# Side-chain replacements in a minibinder against a Microbacterium transferase

The target was a transferase, or possibly one domain of it, from an unclassified Microbacterium.

Target sequence: MGKNYVDIENDLGETLRYRKHVNGRGLIAHGAKVHPSAIVDSGAYVEPGVQIAAGAHVGRGVWVESGAIIGPDAEIAPLAHIGSRAAIGAGAKIGVRTQVGTDARVAVGSLIGDDEIIADGERVATDRRGLRLAA

Starting binder sequence: SDDDDDDDEDEKLMYYIMRVLRKSVNPEEKVKFLSEYRDNVGHLSRENLELIRDFVRSFYRFMKKFDDEDDEDFKEVIEALKEFLKRIERRLQ

The two are predicted to dock like this:
């Protein structure tokens, strides 16, 4: 049996242990709870205390900060950032490079476009697609 | 050799790059990191170089969108990102 974890020292000198997720090979910190049916793509990092429910998809290069909750079937597009203790509702879709602030809440089924910034503590229940913003 | 996995070292470096860029508020720290680690990306696999290129390119575009000509620290970070990106792109050619 080979090694199935990676120990990474952060910029504070703390060592965090990560395991490759069975479905997608993304890195899951010790202390995170990720349902096996969820997809966590390579290049994603899931921090301690995170919960990711069945059917969710965490795209490549996504960072899910400590304590965040990702609801069932939620889709997080590549390079998005999910802040500490943020809650992403079931079936919500988060666009590429979108930043979800600390303690923010994205309602069930919300469609959040690319390059959005959801403020810390903000509650969002919206259908935001870039096509509606064309001049 | 059989127990070593170069992917682990790649993933550690990628973690560090992404963490400094996403979390650090100190522009001097970003500039110093980008300057010191520019040559270290040469050891990344092609797949990981492409991911880091996409990440750095995305971050560079974000910062360029909010470029403030009066903020010298902001300009230094943008220039350091540009040089870092050039190094990655040379490796991918």
């Amino acid at each position: 049996m080979g090694k199935n974890y990676v120990d990474i020292e952060n910029d504070l000198g703390e060592t965090l242990r990560y395991r490759k997720h069975v479905n997608g090979r993304g890195l899951i910190a010790h202390g995170a709870k990720v349902h096996p049916s969820a997809i966590v793509d390579s290049g994603a990092y899931v921090e301690p205390g995170v919960q990711i429910a069945a059917g969710a998809h965490v795209g490549r290069g996504v960072w899910v900060e400590s304590g965040a909750i990702i609801g069932p079937d939620a889709e997080i597009a590549p390079l998005a950032h999910i802040g500490s203790r943020a809650a992403i509702g079931a079936g919500a879709k988060i666009g590429v490079r979108t930043q979800v602030g600390t303690d923010a809440r994205v309602a069930v089924g919300s469609l959040i476009g690319d390059d959005e910034i959801i403020a810390d503590g903000e509650r969002v229940a919206t259908d935001r697609r870039g096509l509606r913003l064309a001049a | 050799s059989d127990d070593d996995d170069d992917d682990d070292e790649d993933e550690k470096l990628m973690y560090y790059i992404m963490r400094v860029l996403r979390k650090s508020v100190n522009p001097e720290e970003k500039v110093k990191f980008l300057s010191e680690y520019r040559d270290n990306v040469g050891h990344l696999s092609r797949e990981n170089l492409e991911l880091i290129r996409d990440f750095v390119r995305s971050f560079y575009r974000f910062m360029k969108k909010f470029d403030d000509e009066d903020d010298e620290d902001f300009k230094e970070v943008i220039e350091a990102l540009k040089e870092f990106l050039k190094r990655i792109e040379r490796r991918l050619q």

All structures were predicted, and the binding outcomes were computed from them rather than measured.

## Step 1

In the modelled complex, the binder replacement p.Arg19His was affinity-enhancing. Arg19, in helix 1, had rested against target Trp63. Histidine kept that contact and also packed against and hydrogen-bonded to target Tyr45. Its compact polar ring may have suited this aromatic pair, although binder Glu11 and Tyr15 lost their backbone hydrogen bonds to Tyr45. The variant became the working design.

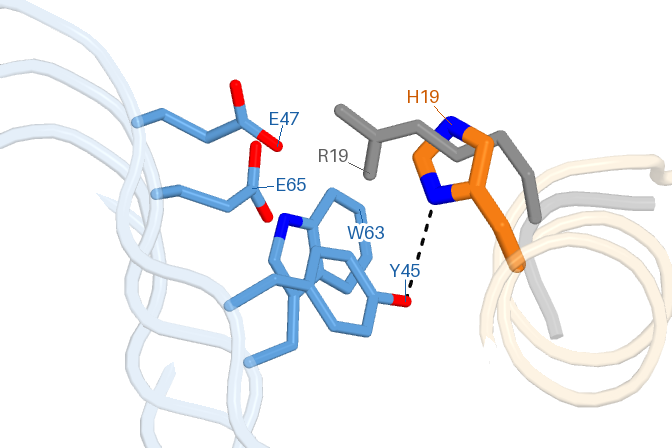
Binder p.Arg19His, with the old side chain in gray, the new one in orange, and target residues including Tyr45 and Trp63 in blue. Throughout, dashed lines are the polar contacts of just the one model drawn; the text goes by what most predictions agree on, which may be fewer bonds.

## Step 2

The variant carrying p.Glu11Asp, p.Tyr15Ile and p.Arg22Trp was predicted to bind far less avidly than the working design and was dropped. Binder Glu11 had formed a salt bridge with target Lys20, Tyr15 had covered target Ile8 and Tyr45, and Arg22 had hydrogen-bonded to target Tyr45 and the backbone of Gly61 and Leu79. Tryptophan could hardly reproduce that network, but the variant could not be placed reliably on the target, leaving the cause uncertain.

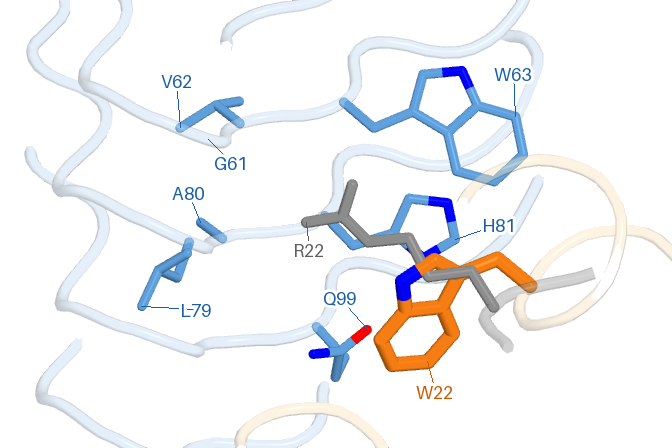
Binder p.Arg22Trp with target Gly61, Trp63, Leu79 and His81.

## Step 3

With p.Glu11Leu, p.Tyr16Asn and p.Phe66His, the binder was expected to hold the target more tightly than the working design did. Leu11 exchanged the salt bridge for nonpolar contact with target Leu27 and a backbone hydrogen bond to Tyr45. Asn16 kept a bond to the target Glu9 backbone but left Ile8, and neither residue at binder position 66 engaged the target steadily. The pose also shifted, so no single replacement could be credited. All three were carried forward.

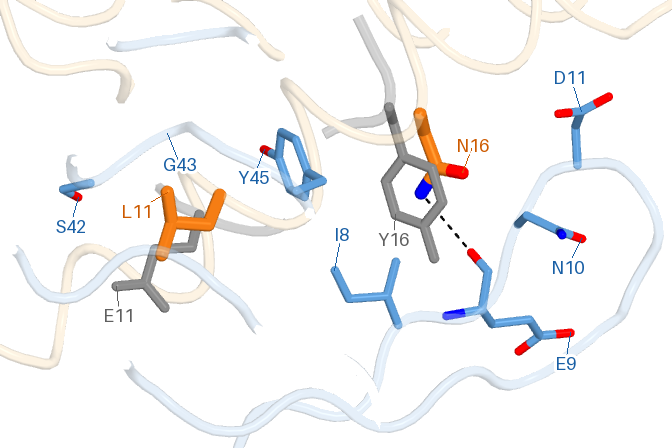
Binder p.Glu11Leu and p.Tyr16Asn with target Ile8, Glu9 and Tyr45.

## Step 4

Together, p.His19Arg, p.Val25Lys and p.Phe62Lys were computed to enhance affinity, and they entered the working design. His19 had already lost its bond to target Tyr45 and lay against target Asn10, Asp11, Leu12 and Trp63. The restored arginine contacted Asp11 and Trp63, an acid and an aromatic ring that plausibly suited a cation. Binder Lys62 only grazed target Arg97, Gln99 and Asp115, and position 25 still had no stable contact. Their separate contributions were unresolved.

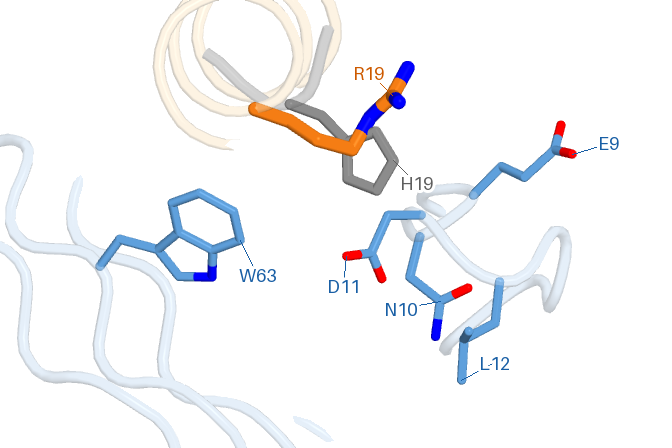
Binder p.His19Arg with target Asn10, Asp11 and Trp63.

## Step 5

The p.Lys12Glu, p.Phe55His and p.Lys65Leu variant was predicted to bind much less avidly and was not kept. Binder residue 12 moved from target Val6 to Ile8 and Glu9, gaining a bond to the Glu9 backbone but bringing two acids together, perhaps unfavorably. In helix 3, His55 stayed on target Leu79 and bonded to the Gly61 backbone, while position 65 had no steady partner. Binder Tyr15 and Arg22 lost hydrogen bonds to the target.

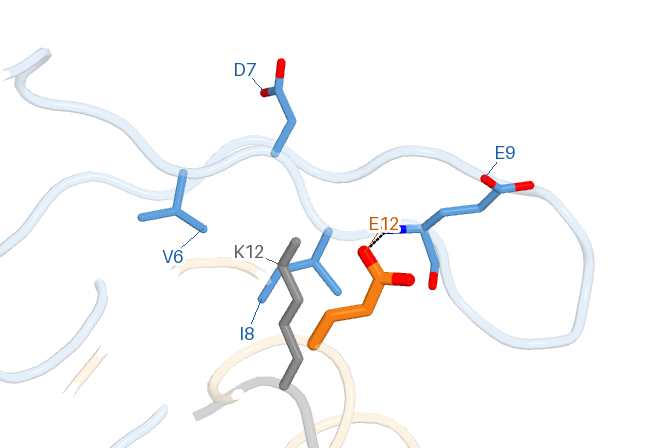
Binder p.Lys12Glu with target Val6, Ile8 and Glu9.

## Step 6

Combining p.Lys12Glu, p.Met18Tyr and p.Arg22Val was expected to weaken binding greatly. Glu12 again left target Val6 for Ile8, and Tyr18 added target Gly61 to methionine's contact with Tyr45. Val22 still touched target Trp63 and His81, but its side chain could not supply arginine's hydrogen bond to the Leu79 backbone. Each may have contributed, and the working design was unchanged.

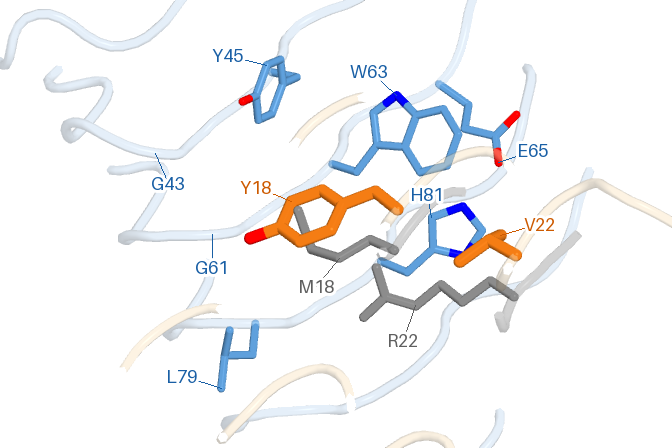
Binder p.Met18Tyr and p.Arg22Val with target Tyr45, Trp63, Leu79 and His81.

## Step 7

In the modelled complex, p.Asp5Glu, p.Phe55His and p.Lys65Leu were jointly and strongly affinity-reducing, and were discarded. Binder loop residue 5 lost its contact with target Met1, and Leu65 found no stable partner. His55 again bonded to the target Gly61 backbone while touching Leu79. That bond may have been poor compensation for placing a more polar ring against leucine.

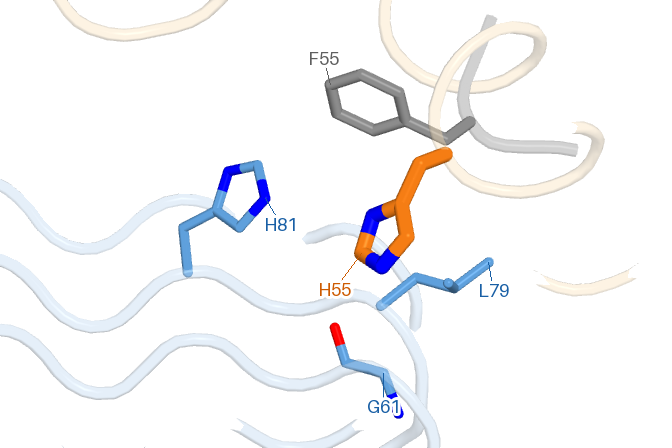
Binder p.Phe55His with target Gly61, Leu79 and His81.

## Step 8

The p.Asp3Gln, p.Lys12Phe and p.Glu47Tyr variant was predicted to bind far less avidly, so the working design stood. Phe12 lay on target Ile8 and Glu9 instead of Val6. Tyr47, in helix 3, stayed against target Arg60 and bonded to the Ser42 backbone, but gave up glutamate's salt bridge with Arg60. Binder position 3 had no steady contact either way, suggesting that the charges removed at 12 and 47 mattered more.

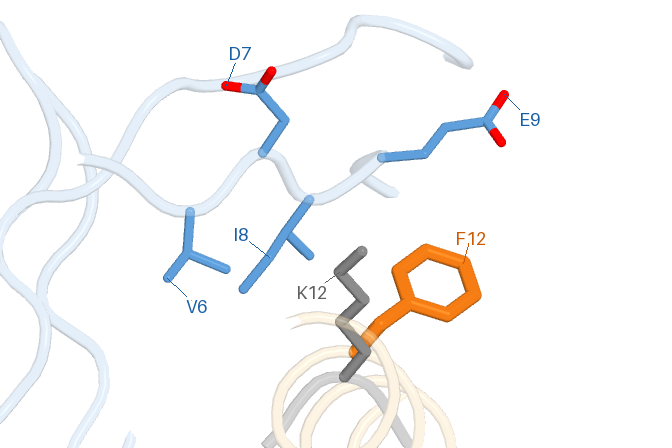
Binder p.Lys12Phe with target Val6, Ile8 and Glu9.

## Step 9

A binder bearing p.Asp5Glu, p.Tyr15His and p.Phe55His was expected to bind much more weakly and was set aside. His15 retained target Ile8 and Tyr45 and bonded to target Tyr18, but lost Trp63. Glu5 and His55 behaved much as in step 7. Every variant containing His55 had fared much worse, which implicated that residue without isolating it.

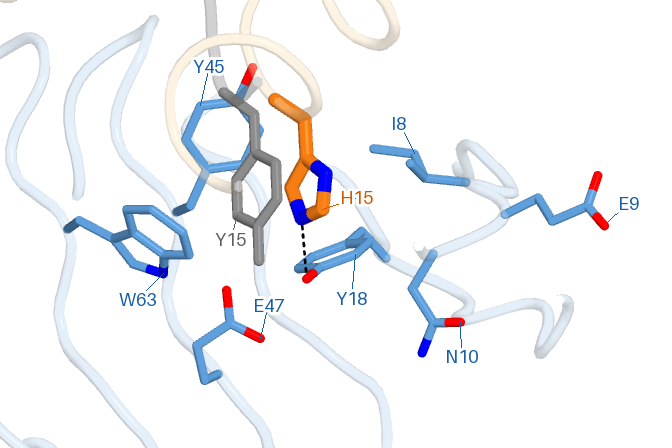
Binder p.Tyr15His with target Ile8, Tyr18, Tyr45 and Trp63.

## Step 10

On its own, p.Met18Tyr was computed to reduce affinity and was not adopted. Tyrosine kept methionine's contact with target Tyr45 and added Trp63. In helix 3, however, binder Asn48 lost its hydrogen bond to target Arg60, and Asp54 lost both target Leu79 and its salt bridge with Arg97. The bulkier, stiffer side chain may have disturbed the seating of that helix.

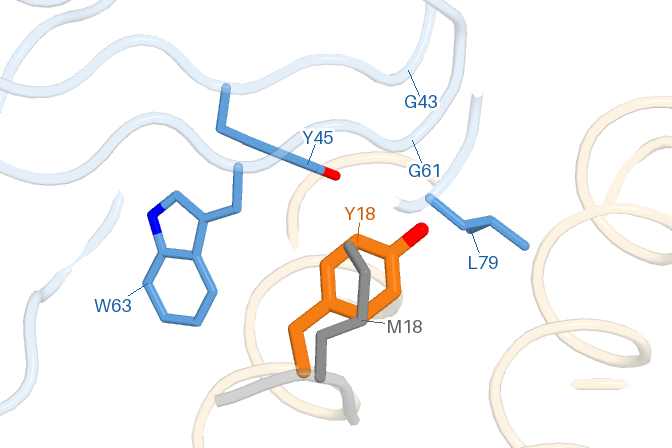
Binder p.Met18Tyr with target Tyr45 and Trp63.

## Step 11

The single p.Lys12Glu variant was predicted to bind less avidly than the working design, which was retained. Glutamate contacted target Ile8 in place of Val6, while binder Arg19 lost target Asp11 and Lys23 lost target Trp63. This stretch of the target carries Asp7, Glu9 and Asp11, so it probably favored lysine, which offers both a positive charge and an aliphatic stem for packing.

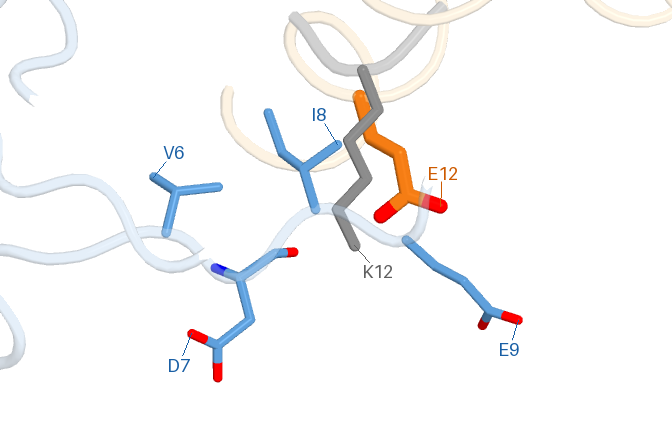
Binder p.Lys12Glu with target Val6, Asp7, Ile8 and Glu9.

## Step 12

With p.Met18Lys, p.Arg19Leu and p.Asp54Asn, weaker binding was expected, and none was kept. Lys18 left target Tyr45 to bond with the backbone of Gly43 and Gly61. Leu19 preserved contact with target Asp11 and Trp63 but lacked a charge, and Asn54 turned the salt bridge with target Arg97 into a hydrogen bond. The new polar contacts apparently did not repay the lost packing and charge pairing.

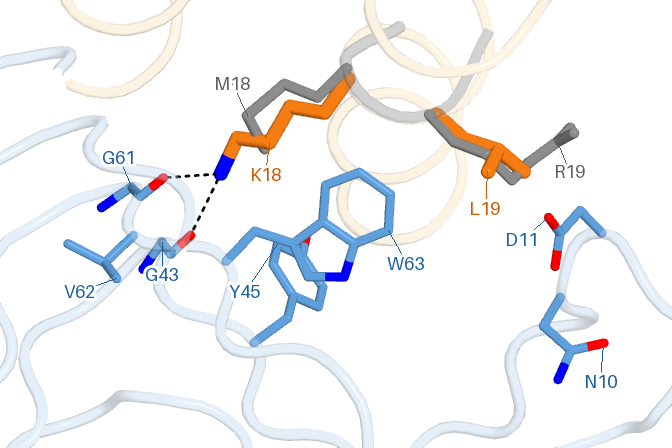
Binder p.Met18Lys and p.Arg19Leu with target Asp11, Gly43, Gly61 and Trp63.

## Step 13

The set p.Lys12Val, p.Arg22His and p.Lys23Leu was strongly affinity-reducing in the prediction and was dropped. Val12 moved from target Val6 to Ile8. His22 kept target Trp63 and His81 and reached Gln99, but lost the bond to the Leu79 backbone. Leu23 stayed on target Trp63 without lysine's salt bridge to Glu65. Removing three basic side chains probably made helix 1 a poorer match for the target's acidic groups.

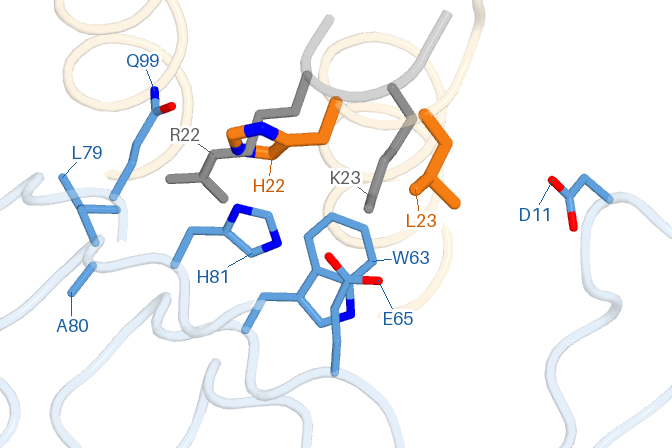
Binder p.Arg22His and p.Lys23Leu with target Trp63, Glu65, Leu79 and His81.

## Step 14

The p.Asp6Phe, p.Tyr15Val and p.Ser58Tyr variant was predicted to bind far less avidly and was discarded. Val15 touched target Ile8 and Tyr45 but seemed too short to reach Trp63. Tyr58 leaned on target Arg97, which serine had only brushed, and may have displaced binder Asp54, whose salt bridge with it disappeared. Binder position 6 made no lasting contact before or after.

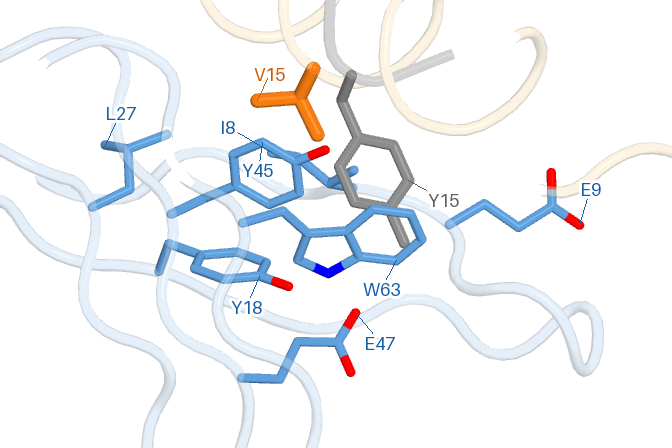
Binder p.Tyr15Val with target Ile8, Tyr45 and Trp63.

## Step 15

The p.Met63Leu variant was expected to bind about as tightly as the working design. Neither side chain at this helix 3 position engaged the target steadily, consistent with a conservative exchange outside the interface. It was not carried forward.

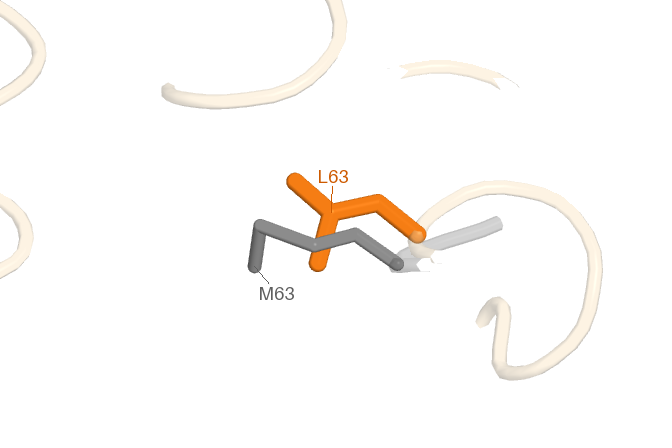
Binder p.Met63Leu, with no target residue near enough to be drawn.

## Step 16

Together, p.Asp5Glu, p.Arg22Val and p.Phe74Thr were computed to reduce affinity, leaving the working design in place. Glu5 traded target Met1 for a salt bridge with Lys3, and binder position 74, in helix 4, had no stable contact. Val22 again kept target Trp63 and His81 without the Leu79 backbone bond. As in step 6, binder Asn48 and Asp54 lost their bonds to target Arg60 and Arg97, which may have added to the cost.

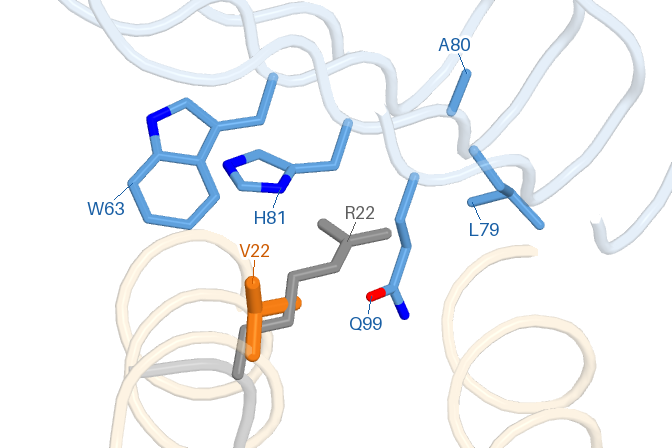
Binder p.Arg22Val with target Trp63, Leu79 and His81.

## Step 17

The p.Tyr15Leu variant was predicted to bind about as well as the working design. Leucine reproduced tyrosine's packing against target Ile8, Tyr45 and Trp63, along with the backbone hydrogen bond to Tyr45. Since histidine and valine had both missed Trp63, hydrophobic reach seemed more important here than an aromatic ring or hydroxyl. The working design kept Tyr15.

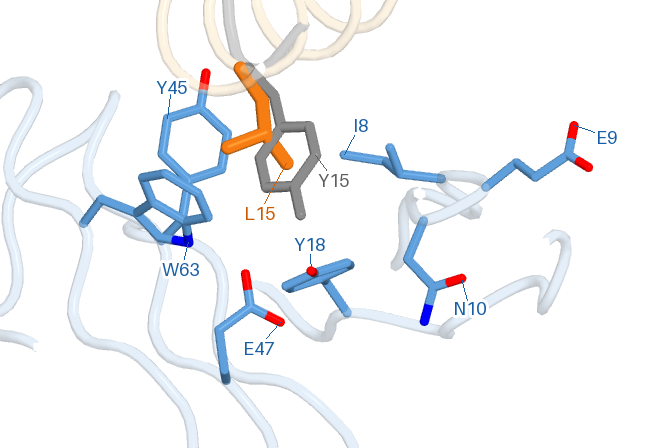
Binder p.Tyr15Leu with target Ile8, Tyr45 and Trp63.

## Resulting design and target preferences

The best design was that of step 4, with a confidently modelled interface and far better predicted binding than the start. It carried p.Glu11Leu, p.Tyr16Asn, p.Val25Lys, p.Phe62Lys and p.Phe66His, with position 19 returned to arginine.

Final binder sequence: SDDDDDDDEDLKLMYNIMRVLRKSKNPEEKVKFLSEYRDNVGHLSRENLELIRDFVRSFYRKMKKHDDEDDEDFKEVIEALKEFLKRIERRLQ

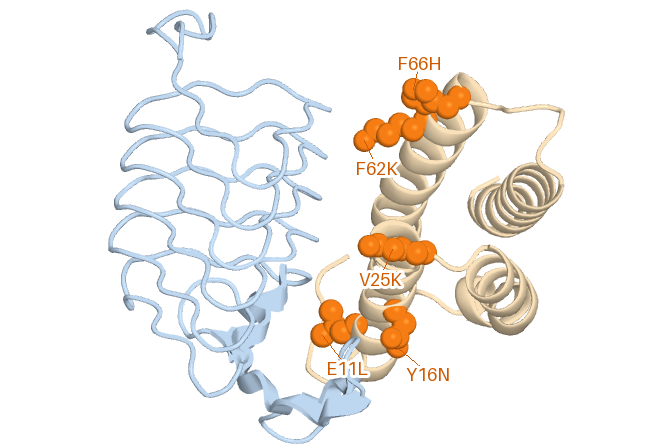
The final complex, with the target in pale blue, the binder in pale orange and side chains that differ from the start as orange spheres.

On binder helix 1, the predictions favored hydrophobic side chains: Leu11 on target Leu27, tyrosine or leucine at 15 spanning target Ile8, Tyr45 and Trp63, and a flexible Met18 on Tyr45. Around these they favored long basic residues: Lys12 on target Val6, Arg19 by target Asp11 and Trp63, Arg22 reaching the target Leu79 backbone, and Lys23 paired with target Glu65. On helix 3, they favored nonpolar Leu51 and Phe55 against target Leu79, with acidic Glu47 and Asp54 pairing with target Arg60 and Arg97.

The clearest changes to avoid were glutamate at binder position 12 and tyrosine at 18, each of which lowered predicted affinity alone. Histidine at 55, valine or histidine at 15, and loss of Arg22 or of the charges at 23, 47 and 54 were disfavored only in combinations, so those lessons were less certain. Overall, the predictions favored keeping both helices seated over adding a local contact at the expense of existing packing and charge pairs.